The starting design was a 63-residue minibinder modelled against a carbohydrate-binding domain-containing protein from Oscillospiraceae, lying across the target's terminal strands and nearby loops.

Target sequence, possibly a single domain: MSMLVSYSETPLVLDAVSALKVTHYCGHSALDDVYAYFRAFVCGAGLTFSLTSFERRPPRESRVGAALCLDPQAEEYLFFSTNGAMESECALYREQGGGPDLQVRPLALPQQPARFGGSDEQGFYWGCEVLLDEAFLRETFGVRLRPGSVFTGNVYKYAAGEAAFGAAFPSPPGAGLPCRAGFGEFVVVPY

Starting design: RPPFGPWLENPRYRRGETLASLVREARNIIRKARAYPELLPDYDEEYIEEVKRFFREHLGVEL

A model of the two together, with the target as the first chain:
């Protein structure tokens, strides 16, 4: 099961590309009623993605996150997360035997994540847009994303300090987040 | 393969979906699967027929 990530020579608009939705919930939480999704595209500037959560007044503990293993052969992958107050975290993670994946080290993003918010017929929402530019992708992961590129990852909706969470791809029972064993596939295709 | 069926059977998965958005996403997947079969080997003609059957039978739409 693959998410299609559009490539174009020039920047796209995130509203014009497909959404990967958080639909798999482990445990029970007030957050399992929250609609959340991920959008992404690739262009000459790099990988742009967004995380959107439909919450009018998100508590500080309410977070969205994306785990991206941009080189499928690598042991380490990126985990970015944030909340409605833009308290963002980004780090490299790797698998360990038993339990949640291990945070290896913090990772500085090339640009500060950009907050957005608003309302539509589905309700009030907040979100964040992140650019992983070409230099960052090359220098940190040794990758250049183009049509035919494949990477793995997942998208999470969760509350900090709680075991319950939602994911875009099903996670192994009891594994927590982030968990590479539950990653799905992303394929870069022309727009 | 992502089935479109879970939304009919589970109201939680229907939250945030519209018929227009489902149709648009399905047509985009079909178009890309046919244009780039080497990039999307799991999106073969059998999968496309499953998606079309789902939309016809459950949503009343011909893709």
């Amino acid at each position: 099961m693959s998410m299609l990530v559009s490539y174009s020579e020039t920047p796209l608009v995130l509203d014009a590309v497909s959404a990967l939705k958080v639909t798999h919930y482990c445990g029970h939480s007030a957050l399992d009623d929250v609609y959340a999704y991920f959008r992404a595209f690739v262009c000459g500037a790099g990988l742009t993605f967004s995380l959107t959560s439909f919450e009018r007044r998100p508590p500080r503990e309410s977070r969205v996150g994306a785990a991206l293993c941009l080189d499928p052969q690598a042991e380490e992958y990126l985990f970015f997360s944030t909340n409605g107050a833009m308290e963002s975290e980004c780090a490299l993670y790797r698998e360990q035997g038993g339990g949640p994946d291990l945070q290896v080290r913090p990772l500085a993003l090339p640009q500060q994540p950009a907050r957005f918010g608003g309302s539509d017929e589905q309700g009030f929402y907040w979100g964040c847009e992140v650019l992983l530019d070409e230099a960052f992708l090359r220098e940190t992961f040794g990758v250049r994303l183009r049509p035919g590129s494949v990477f793995t990852g997942n998208v999470y909706k969760y509350a900090a300090g709680e075991a319950a969470f939602g994911a875009a791809f099903p996670s192994p029972p009891g594994a927590g987040l982030p968990c590479r064993a539950g990653f799905g596939e992303f394929v870069v295709v022309p727009y | 393969r992502p089935p479109f069926g879970p939304w009919l059977e589970n109201p939680r998965y229907r939250r945030g979906e519209t018929l227009a958005s489902l149709v648009r996403e399905a047509r985009n997947i079909i178009r890309k699967a046919r244009a780039y079969p080497e990039l999307l080997p799991d999106y073969d003609e059998e999968y496309i027929e499953e998606v079309k059957r789902f939309f016809r039978e459950h949503l009343g739409v011909e893709l």

Nothing was measured in the lab: all structures were predicted, and each effect was judged from the computed interface.

The binder covered two patches. At the target's terminal strands, binder K32, Y36, L39 and L40 lay over a largely nonpolar surface including target L4, V187, V189 and P190, while binder Y43 hydrogen-bonded to the backbone of target S2. At the more polar patch, a binder loop placed Y13 on target T23 and R15 on target Y35. Binder R12 and E17 formed salt bridges with target D32 and K21, respectively.

## Round 1: R15V/R31H/L40Y

Predicted engagement with the target faded sharply with R15V/R31H/L40Y, and the variant could not be placed reliably. Binder R15 had hydrogen-bonded to the backbone of target D33, which a valine side chain cannot do. Binder L40 had rested on target L4, V187 and V189, where tyrosine may have been too bulky or polar. Binder R31 had only grazed target Y191, but no substitution could be singled out.

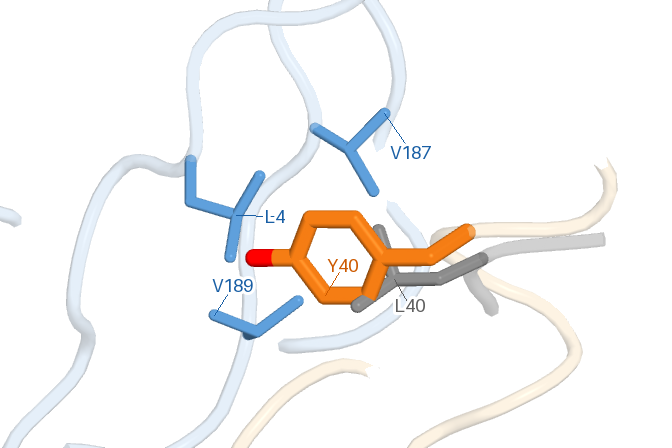
L40Y overlaid on the earlier pose, with the old side chain gray, the new one orange and target L4, V187 and V189 blue. These views use one predicted model apiece and draw its polar contacts as dashes; the discussion ignores those that don't recur across predictions.

## Round 2: P2V/K32Y/L39Y

Relative to the working design, still the starting sequence, P2V/K32Y/L39Y made a much poorer predicted binder, with no dependable pose. Binder K32 had hydrogen-bonded to target S6 while lying along L4, V189 and Y191. Binder L39 had touched target G148 and V189, and binder P2 target M1. Two rigid aromatic rings may have crowded this surface.

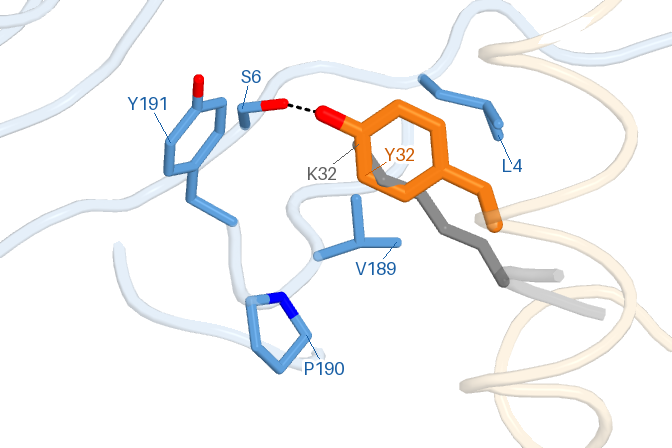
K32Y beside target L4, S6, V189 and Y191.

## Round 3: E25Y/H58N

The computed effect of E25Y/H58N on binding was favorable, and this became the working design. On the binder's second helix, E25 had scarcely reached target S18, whereas tyrosine settled against it. Position 58, on the third helix, made no lasting contact before or after, so the ring was the likelier contributor, though it was not tested alone. Binder Y13 and R15 also gained backbone hydrogen bonds to target K21, and binder R12 traded its packing against target D32 for T23.

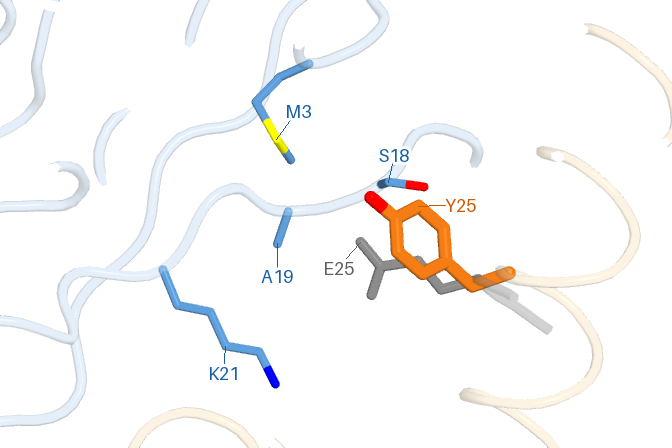
E25Y near target M3, S18, A19 and K21.

## Round 4: P3K/L39M/Y43H

P3K/L39M/Y43H was predicted to bind about as well as the working design and was not kept. Binder L39 had by now been resting on target P147, and methionine extended that contact to G148 and P190. However, binder K3 lost proline's contact with target M1, and H43 only brushed target L4, which tyrosine had leaned on. Gains and losses may have cancelled.

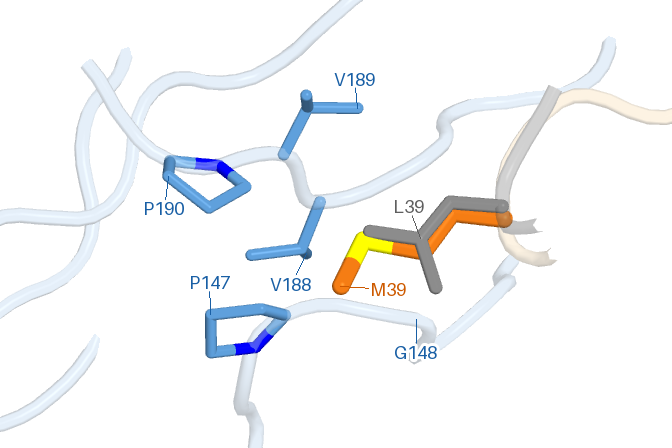
L39M beside target P147, G148 and P190.

## Round 5: Y13F/L59F

With Y13F/L59F, modelled engagement fell steeply and the binder's placement became uncertain. Binder Y13 had lain against target T23 and bonded to target K21 through its backbone, both of which phenylalanine could in principle preserve. Binder L59, on the third helix, had no stable target contact. The contacts did not explain this result.

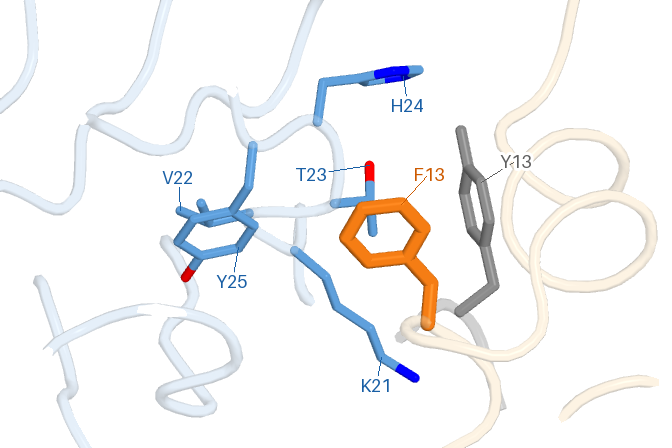
Y13F overlaid on the earlier pose, near target K21, T23 and Y25.

## Round 6: E17M/K32Y/Y43N

E17M/K32Y/Y43N yielded a far weaker predicted binder than the working design. No trustworthy pose emerged, but methionine could not have kept binder E17's salt bridge with target K21. The other substitutions put at risk binder K32's hydrogen bond to target S6 and binder Y43's packing against target L4, so both patches may have suffered.

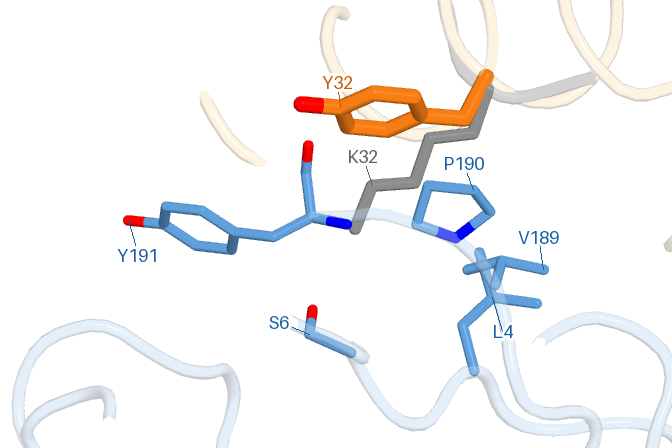
K32Y overlaid on the earlier pose, beside target L4, S6, V189 and Y191.

## Round 7: Y13R/Y43I

Y13R/Y43I had a strongly unfavorable effect on computed binding, leaving the pose unresolved. Each patch lost an aromatic ring: binder Y13 had covered target T23, and binder Y43 target L4. Flexible, charged arginine and shorter, branched isoleucine may have been poor replacements for those flat surfaces.

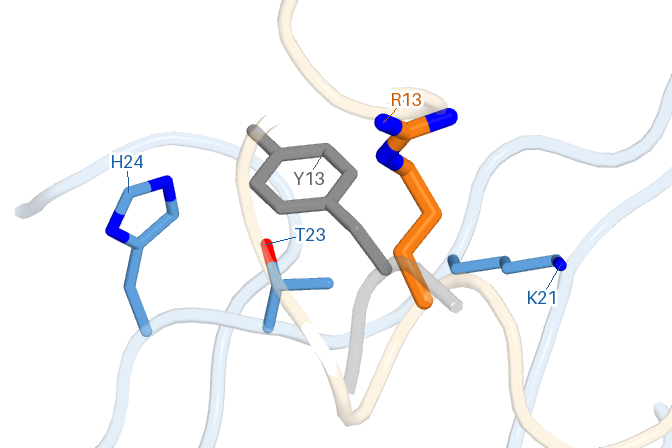
Y13R near target K21, T23 and H24.

## Round 8: Y13K/R31D

Against the working design, Y13K/R31D was expected to bind far worse. Binder K13 hardly reached target T23 and lacked tyrosine's backbone bond to target K21, while binder D31 gave up a marginal contact with target Y191. The pose shifted, and although binder K32 gained a hydrogen bond to the backbone of target P190, binder N10, R12 and R15 lost interactions with target T23 or K21. This suggested a general loosening of the binder's loop.

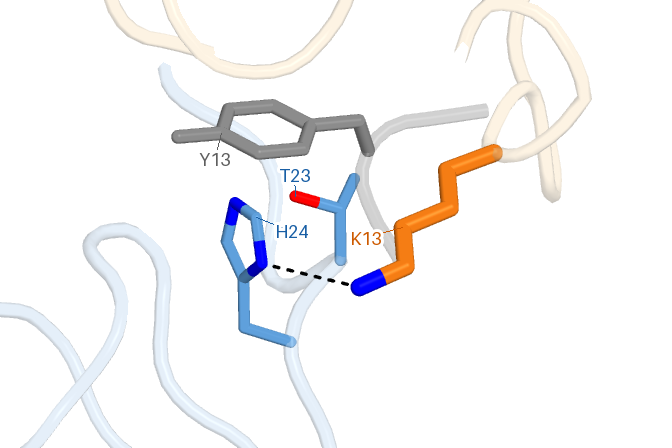
Y13K near target T23 and H24, with the old binder overlaid on the new pose.

## Round 9: R12N/G16S/Y36F

The R12N/G16S/Y36F variant's predicted engagement dropped greatly, and no convincing pose remained. Asparagine may have been too short to span target T23 and Y25 as binder R12 had. Binder G16, just touching target Y35 and Q122, may have allowed a loop shape less accessible to serine. Binder position 36 lost its hydroxyl but kept the ring that had met target P190.

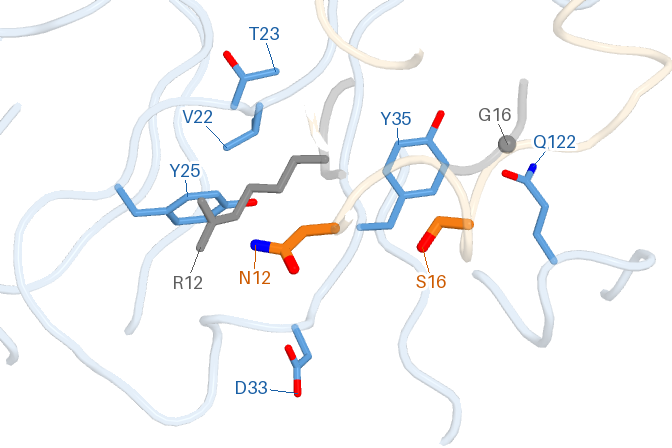
R12N and G16S among target T23, Y25, Y35 and Q122.

## Round 10: Y13F/Y36F/L40F

Y13F/Y36F/L40F made the working design a much poorer binder in the prediction, without a credible placement. It removed hydroxyls from the rings facing target T23 and P190, and enlarged binder L40 against target V187 and V189. Together with round 1, this hinted that those valines suited leucine better than an aromatic ring, although both rounds included other substitutions.

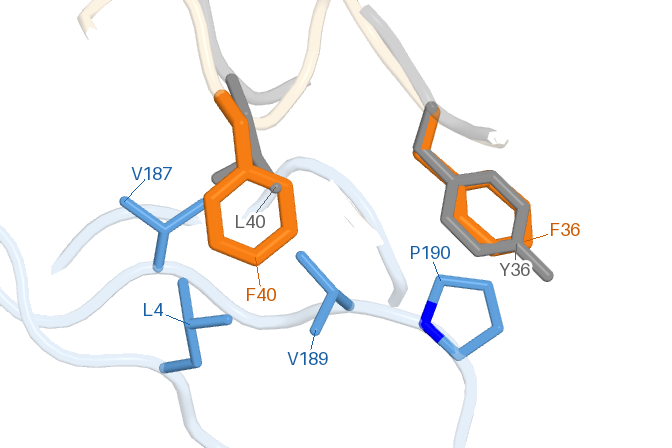
L40F and Y36F overlaid on the earlier pose, against target L4, V187, V189 and P190.

## Round 11: R1D/N10S/Y13K

For R1D/N10S/Y13K, the modelled effect on binding was heavily unfavorable. Binder K13 still lay on target T23, but binder S10 lost asparagine's hydrogen bond to that residue's backbone, and binder R12 also came away from it. Binder position 1 remained peripheral, while binder Y43 and Y47 replaced P3 against target M1. As in round 8, a looser hold around target T23 was a plausible cause.

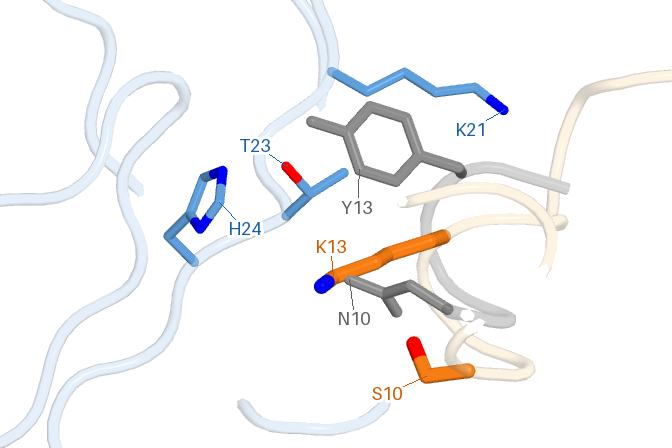
Y13K and N10S near target K21, T23 and H24.

## Round 12: G16Y/I29Y/Y36V

G16Y/I29Y/Y36V was predicted to bind much worse than the working design and could not be positioned with confidence. Binder G16 had only skimmed target Y35 and Q122, as binder I29 had target L4, but light contact need not mean room for tyrosine. Valine also removed the binder ring that had covered target P190.

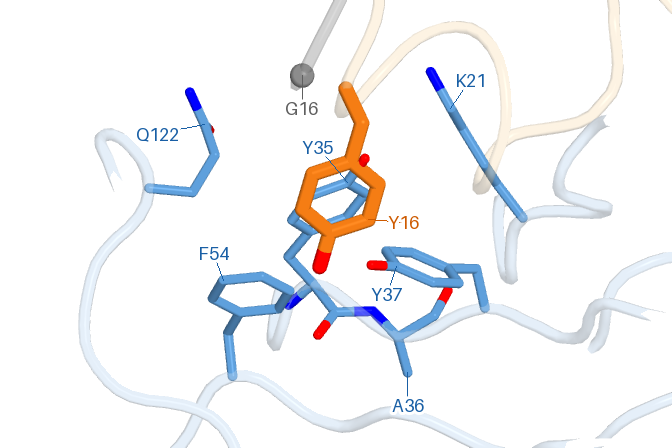
G16Y overlaid on the earlier pose, among target K21, Y35, Y37, F54 and Q122.

## Round 13: G5L/P6I/S21M

Predicted engagement intensified with G5L/P6I/S21M, which was carried forward into the working design. Binder positions 5 and 6, on the first helix, had no persistent target contact before or after, and binder M21 gained only a glancing one with target D15 and R39. The pose shifted, however, bringing binder W7 onto target M3, A19 and L20. Meanwhile, binder N10 lost its bond to target T23, and binder R12 left target T23 and Y25. The benefit may thus have been indirect, arising from a large tryptophan ring settling on nonpolar residues.

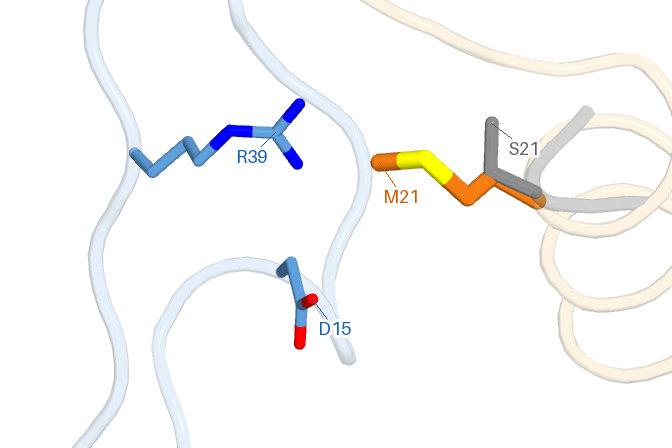
S21M near target D15 and R39, with the old binder overlaid on the new pose.

## Round 14: Y13F/T18S/K32A

Y13F/T18S/K32A made a better predicted binder and became the working design. Binder F13 retained tyrosine's backbone bonds to target K21 and Y35 and its packing against T23 and Y35. Binder position 18 stayed off the interface. Alanine at binder position 32 surrendered the hydrogen bond to target S6 and most of lysine's packing, so these appeared dispensable here.

Elsewhere, binder W7 lost its packing against target M3, A19 and L20, as binder P3 moved onto target M3 and L20 and binder I6 reached target M1. This reseating of the first helix may have helped, but could not be traced to one substitution.

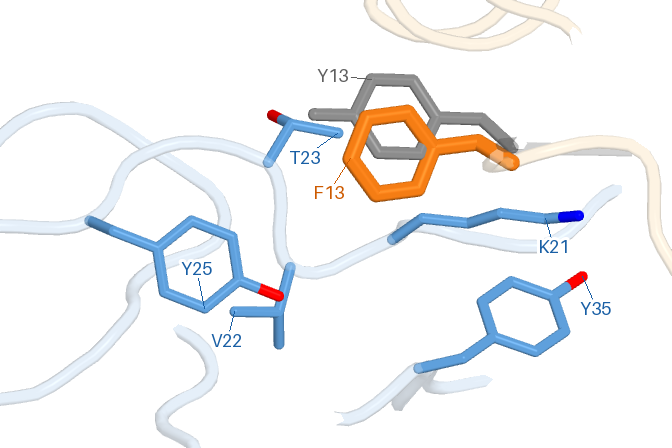
Y13F beside target K21, T23 and Y35.

## Round 15: Y25K/N28T/Y36L

The calculated effect of Y25K/N28T/Y36L on binding was severely unfavorable, with no reliable pose. Binder Y25 had come to lie along target D15, A16, V17 and S18, hydrogen-bonding to the D15 backbone and to target R39. Lysine lacked that broad ring and may have been repelled by the arginine. Binder N28's contact with target Y191 and binder Y36's with target P190 were also at stake.

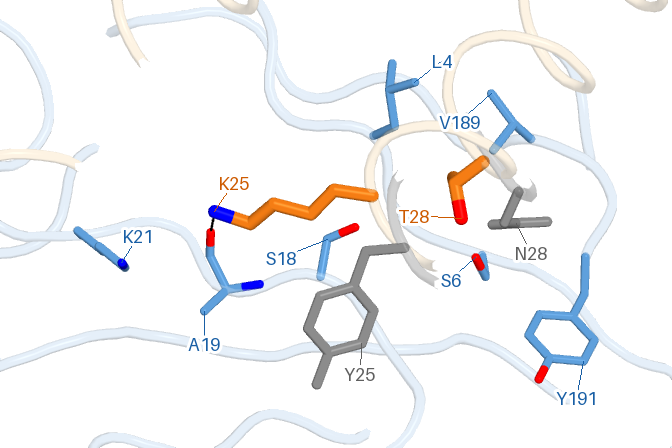
Y25K and N28T near target S18, A19, K21 and Y191.

## Round 16: I6V/F13Y

Relative to the working design, I6V/F13Y was expected to bind about the same, and it was not adopted. Binder V6 lost isoleucine's contact with target M1 and only grazed target T23. Binder Y13 reproduced phenylalanine's interactions with target K21, T23 and Y35, suggesting that the hydroxyl mattered little. That cast suspicion on L59F in round 5, although the surrounding sequence and pose had since changed.

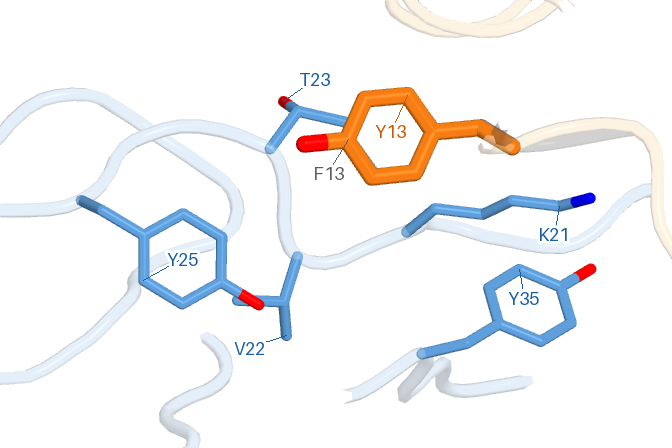
F13Y beside target K21, T23 and Y35.

## The final design and what the target favored

The best design came from round 14 and was predicted to bind far better than the start, with a confidently modelled interface. It carried G5L/P6I/Y13F/T18S/S21M/E25Y/K32A/H58N.

Final design: RPPFLIWLENPRFRRGESLAMLVRYARNIIRAARAYPELLPDYDEEYIEEVKRFFRENLGVEL

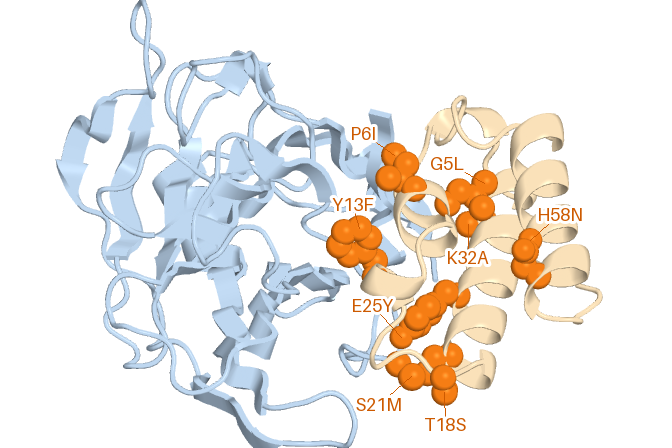
The final complex, with the target pale blue, the binder pale orange and side chains that differ from the start as orange spheres.

Because substitutions always came in groups, preferences at single positions remained inferences. On the polar patch, the predictions favored phenylalanine or tyrosine at binder position 13, with the ring on target T23 and Y35 and the backbone bonded to target K21 and Y35. Charged neighbors complemented it: binder R12 paired with target D33, binder E17 paired with target K21 and R39, and binder R15 lay on target Y35 and Q122. Tyrosine at binder position 25 supplied both packing and hydrogen bonding along the target loop from D15 to S18.

At the terminal strands, the predictions favored compact nonpolar side chains: binder P3 against the target's N-terminus, and binder L39 and L40 around target V189. Beside them, binder Y36 covered target P190, and binder Y43 bonded to the backbone of target S2 and L4. Alanine sufficed at binder position 32.

The predictions disfavored variants with a positive charge at binder position 13 or 25, an aromatic ring at 32 or 40, or a replacement for G16 or Y36.